# Fitting a minibinder to a dihydroneopterin aldolase/epimerase domain

A tryptophan sits in a loop of this target, offering its broad ring beside a β-strand. The target is a dihydroneopterin aldolase/epimerase domain-containing protein from Caulobacteraceae, and its partner is a 64-residue minibinder.

Target sequence: MTESAAGAGGFDWRNAGDHVRVLLSDVVVDVRIGLHPWERHPERPTRLIVNVEMFARWPLPDGSFIDYDRVRDHIASWRGRDHVELLETLVEELIGVCFALPPVEACRVRITKPDIFPEAAGAGVEIFRRRPG

Starting binder: MKVDWVLYEFNDKKGPKVKMEIYNPLSEEEIKKHGNRFAKKPGKKKFAYYPLEEPGKIKFFKVV

Computed backbone of the complex, before any changes:
């Protein structure tokens, strides 16, 4: 367990050596998701706010780059899909997309429902993961 | 002169949504090359860049 803090995450970029952090911030998508009865109306998808961070060593291998459009496009593809029960399912999908980009060594994915409770800014799930291996 | 840079993609209608923080000293010419790689086609994307430690020195470029 690292003793140093890296701000909002568990990855300490100050100790990672030369690297790049790619941030997709506050991506909005409406998705049919949730376990509550009021969340199961197909005409009223739930608003999600998605945040993705990807970390890689720098410089990247020759001829490679982090094609963040693949992540952006995957999030957009969630519109109109069949109902999903858990946010964790979507988080795990995005982690898989991030690691399909070979240079990515770690990622953090956060998805929140900003409108779920009137007294809160939102509720959600955040997972940080290092590439297995 | 080489410094750490931020490179980000922006959309005139919605503002920037993707940012890359590069912790490895690069020249200005080098950071602009990275922006061009992410554009994929001339005119599809707009980029800005600034030194990581000096965000007030932001510059914009068009992909060629």
């Amino acid at each position: 367990m690292t003793e140093s803090a890296a701000g909002a995450g568990g990855f300490d970029w100050r100790n990672a050596g030369d690297h790049v952090r790619v941030l997709l911030s506050d991506v909005v998508v409406d998705v049919r998701i949730g376990l509550h009865p009021w969340e199961r109306h197909p005409e009223r998808p739930t608003r999600l706010i998605v945040n993705v961070e990807m970390f890689a060593r720098w410089p990247l291998p020759d001829g490679s780059f982090i094609d963040y459009d693949r992540v952006r496009d995957h999030i957009a593809s969630w519109r109109g899909r069949d109902h999903v029960e858990l946010l964790e399912t979507l988080v795990e999908e995005l982690i898989g997309v991030c690691f399909a980009l070979p240079p990515v060594e770690a990622c953090r994915v956060r998805i929140t429902k900003p409108d779920i409770f009137p007294e809160a800014a939102g509720a959600g799930v955040e997972i940080f993961r290092r590439r297995p291996g | 002169m080489k410094v750490d840079w931020v490179l980000y993609e922006f959309n005139d209608k919605k503002g920037p949504k993707v940012k890359m923080e590069i912790y490895n000293p690069l020249s200005e010419e080098e950071i602009k090359k990275h922006g061009n790689r992410f554009a994929k086609k001339p005119g599809k994307k707009k980029f800005a860049y600034y030194p990581l430690e000096e965000p007030g020195k932001i510059k914009f470029f068009k992909v060629v």

That tryptophan is W58. The binder lays its second strand along target residues H19 to S25 and rests its helix against target W58 and F65. All structures and changes in binding here are computed, with nothing measured at the bench. Each candidate is built on the running best and compared with it, beginning with the starting binder.

## V18->L + Y23->L + H34->W

V18->L + Y23->L + H34->W is predicted to destabilize the complex severely. Originally, binder V18 touches target L24 and Y68, binder Y23 lies against target H19, and binder H34 meets target W58. The candidate cannot be placed reliably, so no single swap can be blamed.

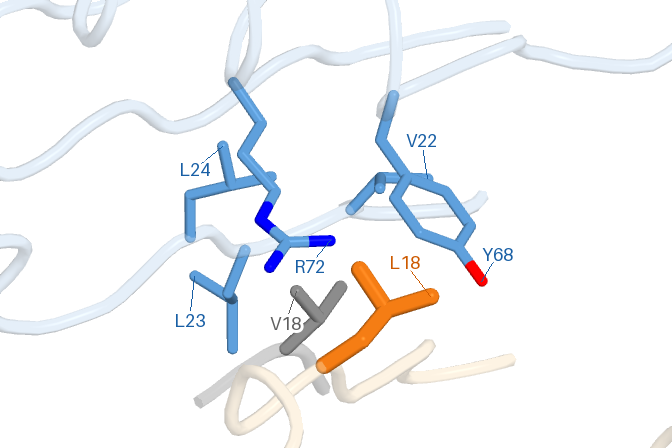
Binder V18->L, with the old side chain gray, the new one orange, and target residues including L24, Y68 and R72 blue. Each close-up shows one of several predicted models, with close polar atoms joined by dashes; the text counts only contacts that most of the models share.

## L26->F + K40->M + F47->L

With L26->F + K40->M + F47->L, the modelled interaction gets much weaker. Binder L26 and F47 only graze target W58 and Y68, respectively, and binder K40 has no lasting partner. Such marginal contacts do not explain why the pose becomes uncertain.

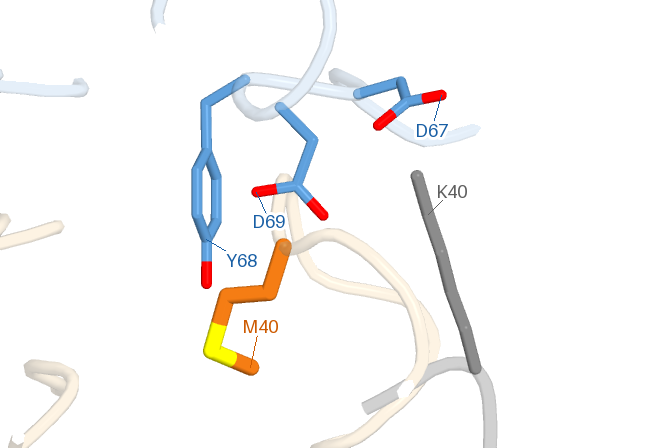
Binder K40->M, overlaid on the earlier pose, with target D67, Y68 and D69.

## E21->R + Y23->W + H34->E

A large predicted destabilization follows E21->R + Y23->W + H34->E. Binder E21 normally forms a salt bridge with target R21, so arginine may turn attraction into repulsion. The side chains facing target H19 and W58 change too, and no dependable pose remains to separate the effects.

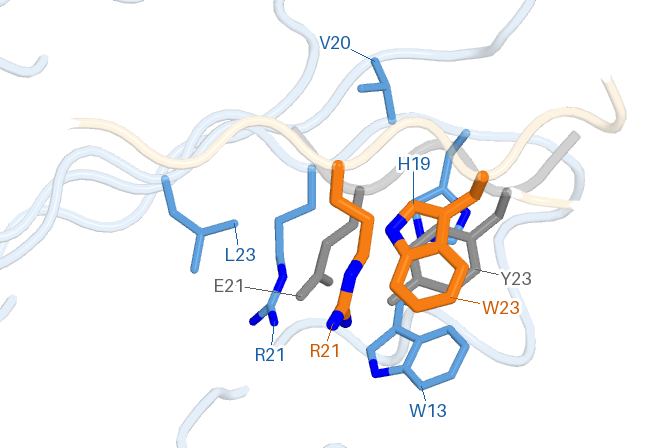
Binder E21->R + Y23->W, overlaid on the earlier pose, with target H19, R21 and L23.

## E9->W + E21->V + F38->V

E9->W + E21->V + F38->V makes the modelled interaction far weaker. The swaps remove glutamates that form salt bridges with target R72 and R21, along with a ring that rests on target F65. Any of these losses could account for the candidate's uncertain placement.

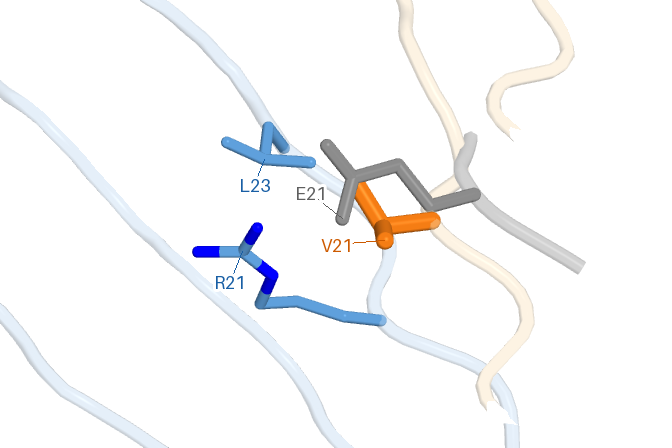
Binder E21->V with target R21 and L23.

## G15->L

G15->L leaves the modelled interaction about the same. Neither glycine nor leucine at this binder loop position keeps a steady hold on the target. Nearby, binder K19 loses its packing against target L23, at little apparent cost. The swap is not kept.

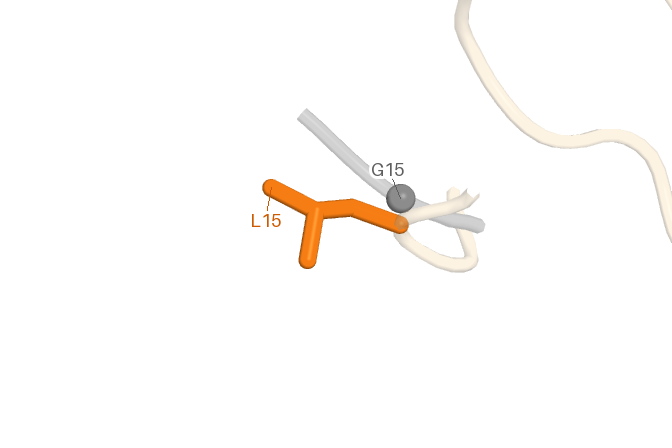
Binder G15->L, with no target residue near enough to draw.

## M20->Q

M20->Q is predicted to destabilize the complex greatly. Binder M20, in the middle of the second strand, nestles against target V22 and Y68. Glutamine has similar reach but a polar tip, and this particular binder may depend on methionine's nonpolar contact. There is no trustworthy pose to confirm that.

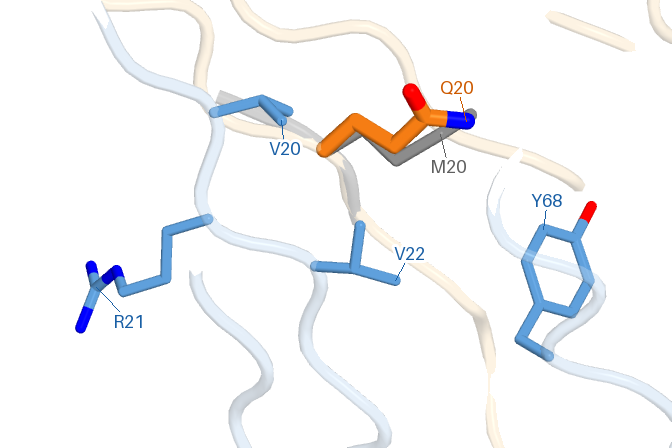
Binder M20->Q with target V20, V22 and Y68.

## K19->M

The modelled interaction gets weaker with K19->M. Binder K19 pairs its backbone with target L23 and leans on that residue. Methionine could in principle do both, so these contacts do not explain why the candidate has no settled pose. The starting binder is still the running best.

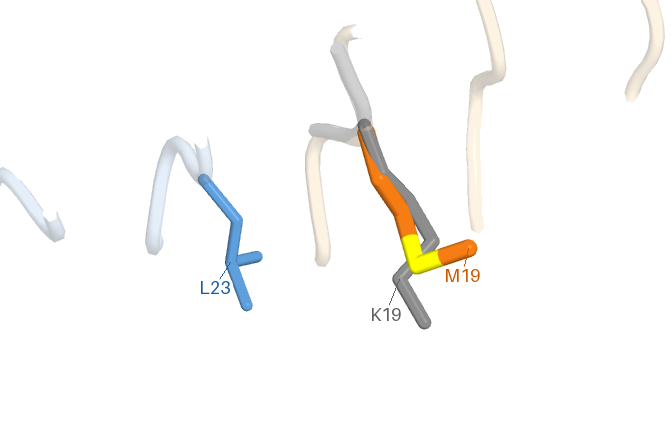
Binder K19->M beside target L23.

## N24->A

N24->A is predicted to stabilize the complex substantially. In the loop after the second strand, binder N24 hydrogen-bonds to target D18 and W58. Alanine gives up those bonds but still touches both residues. Binder L26 now settles against W58, while binder K19 loses its packing with target L23.

Interface hydrogen bonds must repay the cost of shedding water, and a small nonpolar group may simply fit better beside the tryptophan. This candidate becomes the running best.

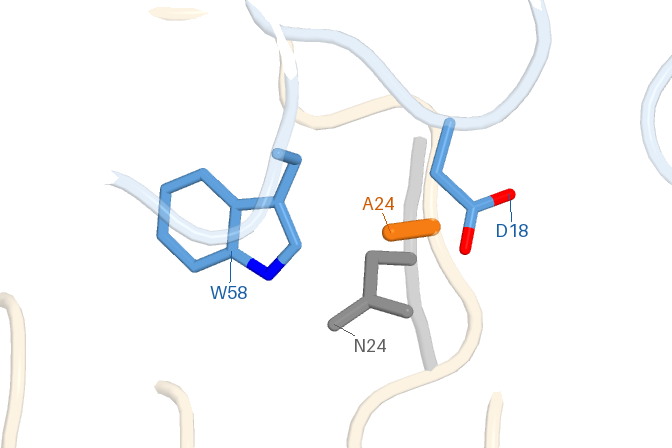
Binder N24->A with target D18 and W58.

## I22->R

After I22->R, the modelled interaction is much weaker. Binder I22 points from the second strand toward target V20 and W58. Arginine probably brings too much length and charge for that hydrophobic spot, and the candidate finds no convincing placement.

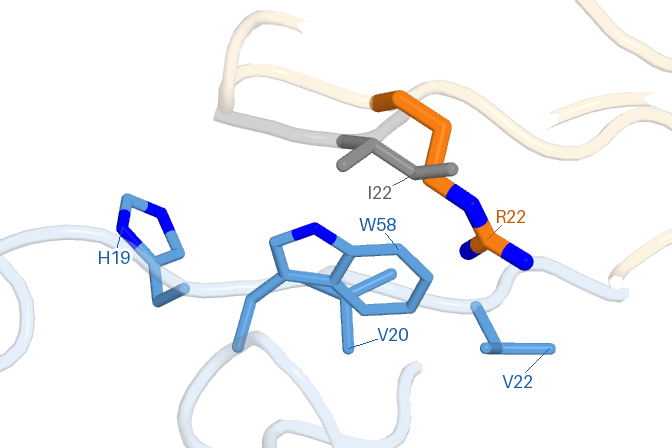
Binder I22->R with target H19, V20, V22 and W58.

## V18->M

Predicted stability is essentially unchanged by V18->M. The new strand side chain keeps target Y68 and trades target L24 for V22. Among other adjustments, binder M20 shifts from target Y68 to V20. The packing seems rearranged without net benefit, and valine stays.

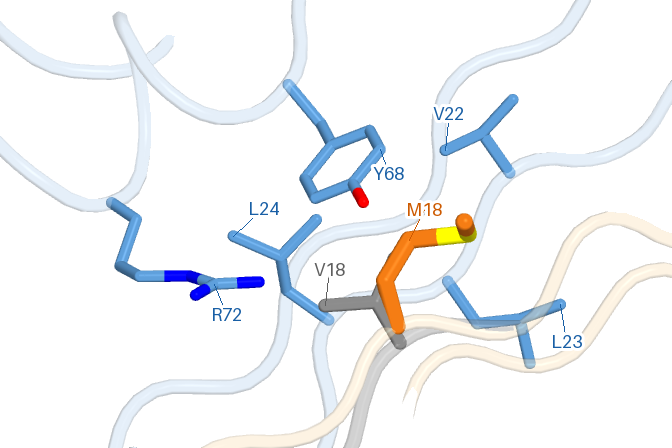
Binder V18->M with target V22, L24 and Y68.

## M20->Q with A24 in place

M20->Q, now on the binder carrying A24, makes the modelled interaction much stronger. Glutamine keeps the contact with target V22 and lets go of Y68. Elsewhere, the backbone of binder P16 gains a hydrogen bond to target R72, while binder R37 bonds to the target's S64 backbone and touches F65.

The same swap has the opposite outcome in the starting binder, which differs only at position 24. Perhaps A24 lets the binder sit in a way that accommodates glutamine. Q20 joins the running best.

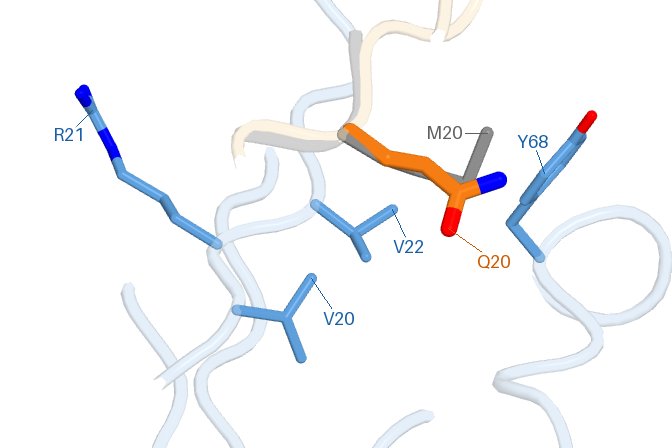
Binder M20->Q with target V20, R21, V22 and Y68.

## P16->V + L26->F + K41->L

P16->V + L26->F + K41->L is predicted to destabilize the complex sharply. Binder P16 touches target V27 and R72, whereas valine holds neither. On the helix, binder K41 forms salt bridges with target D67 and D69, while leucine merely brushes target F65. Binder F26 still meets target W58, so the other swaps look more suspect, though neither is isolated.

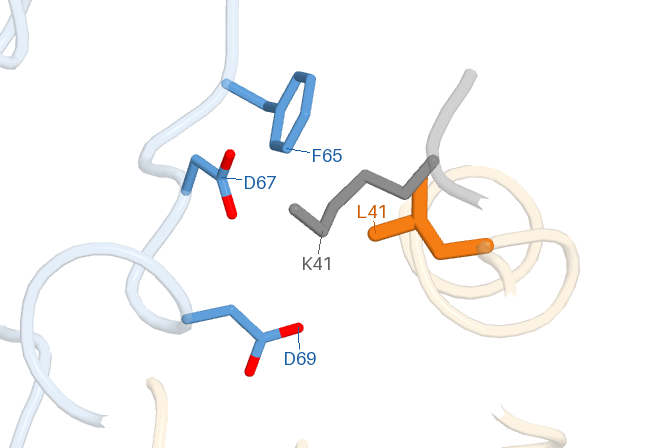
Binder K41->L with target F65, D67 and D69.

## G15->L + H34->T + P42->M

The modelled interaction gets stronger with G15->L + H34->T + P42->M. Binder L15 has no steady partner, and T34 keeps histidine's contact with target W58. Binder M42 reaches target F65 and Y68, where proline has no lasting contact. Binder F38 moves from target Y68 toward W58 and L60, and binder Q20 picks up Y68.

Methionine's flexible, nonpolar chain suits aromatic neighbors, and the smaller threonine may make room for F38, but the credit belongs to the set. All three swaps carry forward.

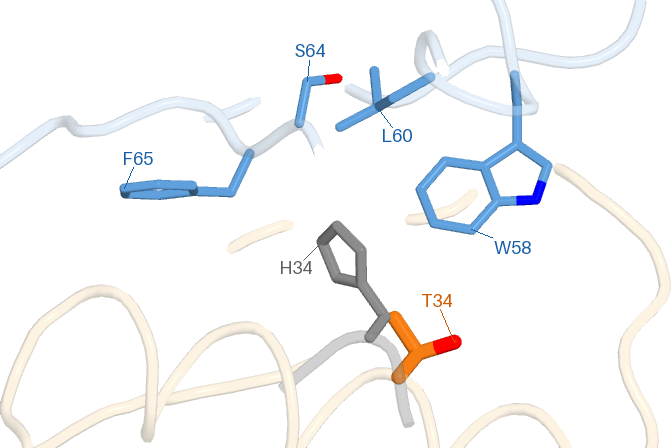
Binder H34->T with target W58, L60, S64 and F65.

## V18->I + R37->A + M42->Y

V18->I + R37->A + M42->Y greatly weakens the modelled interaction. Binder I18 keeps valine's partners, but A37 cannot make arginine's hydrogen bond to the target's S64 backbone. Binder Y42 adds a bond to the target's I66 backbone, while binder F38 loses target F65 and binder K41 loses its bond to target G63. The helix may be seated less well.

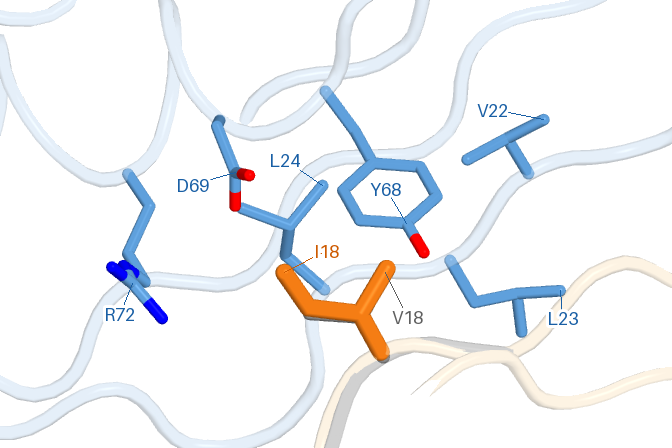
Binder V18->I with target L24, Y68, D69 and R72.

## Y23->E

Y23->E alone is predicted to destabilize the complex heavily. Binder Y23 pairs backbones with target H19 and lies against it. Glutamate offers the same backbone, yet no reliable pose emerges, suggesting that the ring matters or that negative charge is unwelcome near target D18.

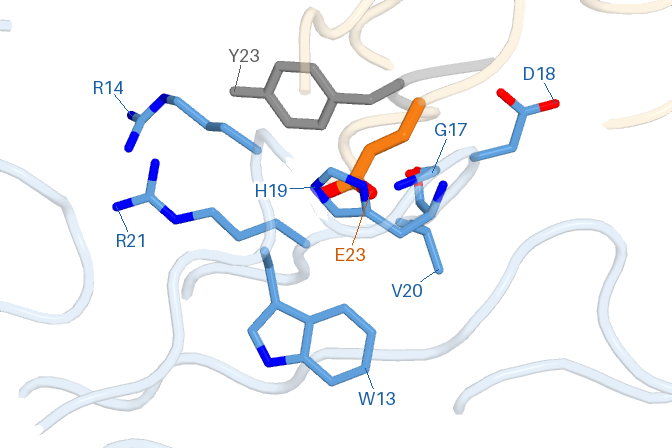
Binder Y23->E, overlaid on the earlier pose, with target W13, D18, H19 and R21.

## V18->I + Y23->K + R37->K

With V18->I + Y23->K + R37->K, the modelled interaction gets weaker. Binder I18 and K23 retain their predecessors' contacts, but K37 drops the hydrogen bond to the target's S64 backbone. Lysine lacks arginine's reach and forked tip, which may contribute, as may the missing ring at binder position 23.

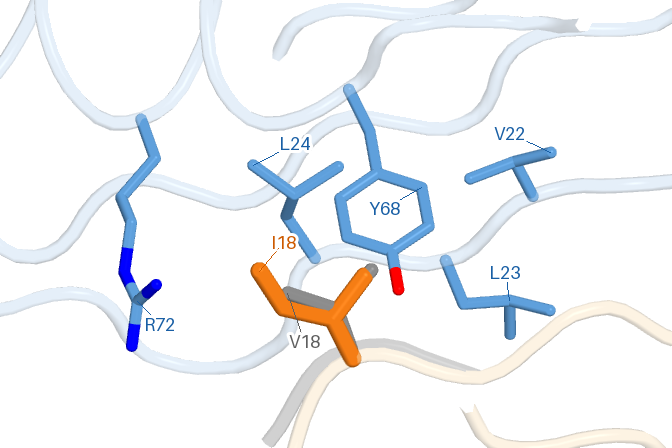
Binder V18->I with target V22, L24, Y68 and R72.

## I22->V + T34->F + K41->I

I22->V + T34->F + K41->I brings a steep fall in predicted stability. The shorter binder V22 still touches target W58 but no longer reaches target V20. Binder F34 spreads over target W58 and L60, possibly crowding binder F38, which leaves W58. Binder I41 keeps target F65, but the helix loses its hydrogen bonds to the target backbone at G63 and S64.

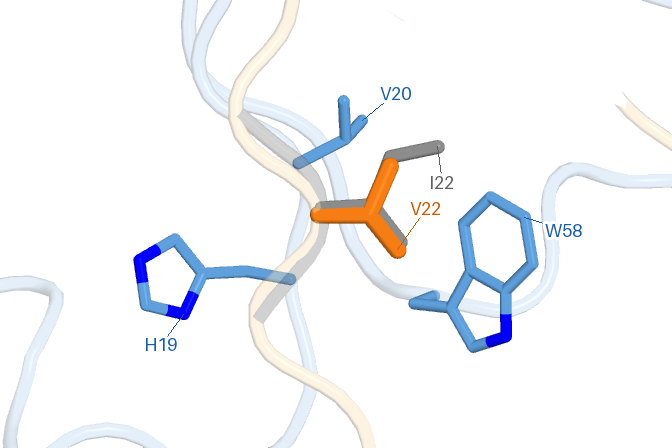
Binder I22->V with target H19, V20 and W58.

## K17->I + I22->L + M42->V

The modelled interaction gets far weaker under K17->I + I22->L + M42->V. Binder K17 pairs backbones with target S25, whereas isoleucine only skims that region. Binder L22 and V42 keep the existing partners, though binder Q20 slips off target Y68. Fraying at the end of the strand pairing is one plausible cause.

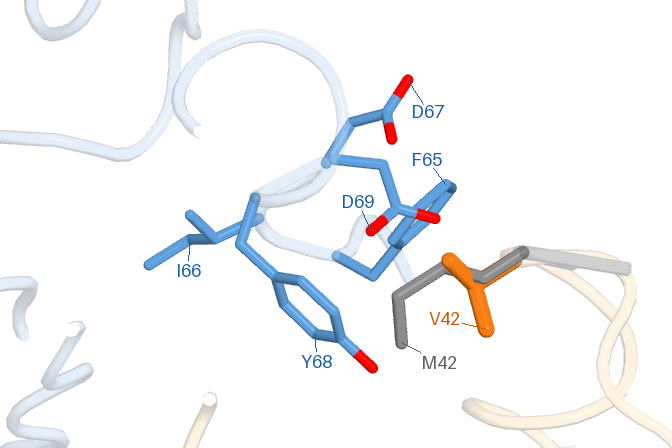
Binder M42->V with target F65, I66 and Y68.

## K19->V + Y23->T + M42->R

K19->V + Y23->T + M42->R is predicted to destabilize the complex by a wide margin. Binder V19 and T23 still pair with target L23 and H19, and binder R42 still lies against target F65 and Y68. Binder R37 loses its bond to the target's S64 backbone, but the contacts otherwise say little about so large a drop.

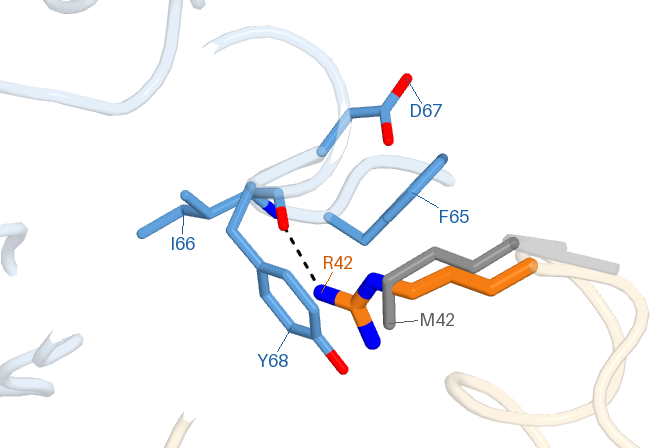
Binder M42->R with target F65, I66, D67 and Y68.

## What this target wants from a binder

The best design overall carries G15->L + M20->Q + N24->A + H34->T + P42->M. Its interface is confidently predicted, and its modelled interaction is much stronger than the starting binder's.

Final binder: MKVDWVLYEFNDKKLPKVKQEIYAPLSEEEIKKTGNRFAKKMGKKKFAYYPLEEPGKIKFFKVV

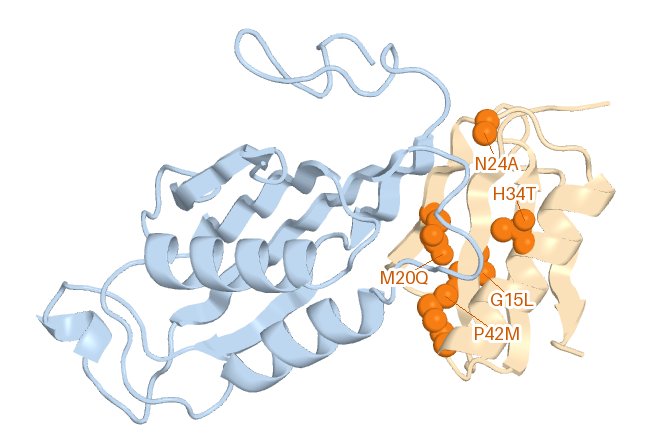
The whole final complex, with the target pale blue, the binder pale orange, and side chains that differ from the start as orange spheres.

The predictions favor a strand whose backbone pairs binder K17, K19, E21 and Y23 with target S25, L23, R21 and H19, respectively. Along it, they favor a nonpolar side chain at 18, lysine at 19, isoleucine at 22 and tyrosine at 23. Glutamate at 21 complements target R21, although it is never changed alone. Glutamine at 20 is favored with alanine at 24 and disfavored with asparagine there.

Around the target's aromatic residues, the predictions favor close, largely nonpolar packing. Binder I22, A24, L26, T34 and F38 surround target W58, while binder M42 spans target F65 and Y68. Long hydrogen-bond donors, binder R37 and K41, tie the helix to the target's loop backbone. These helix preferences come from combined swaps and are less certain.

The clearest things to avoid, by these predictions, are arginine in the hydrophobic spot at binder 22, glutamate at 23, methionine at 19 and a return to asparagine at 24. Combinations that loosen the strand pairing or cost the helix its backbone hydrogen bonds to the target also fare poorly, even when a larger ring adds contacts nearby.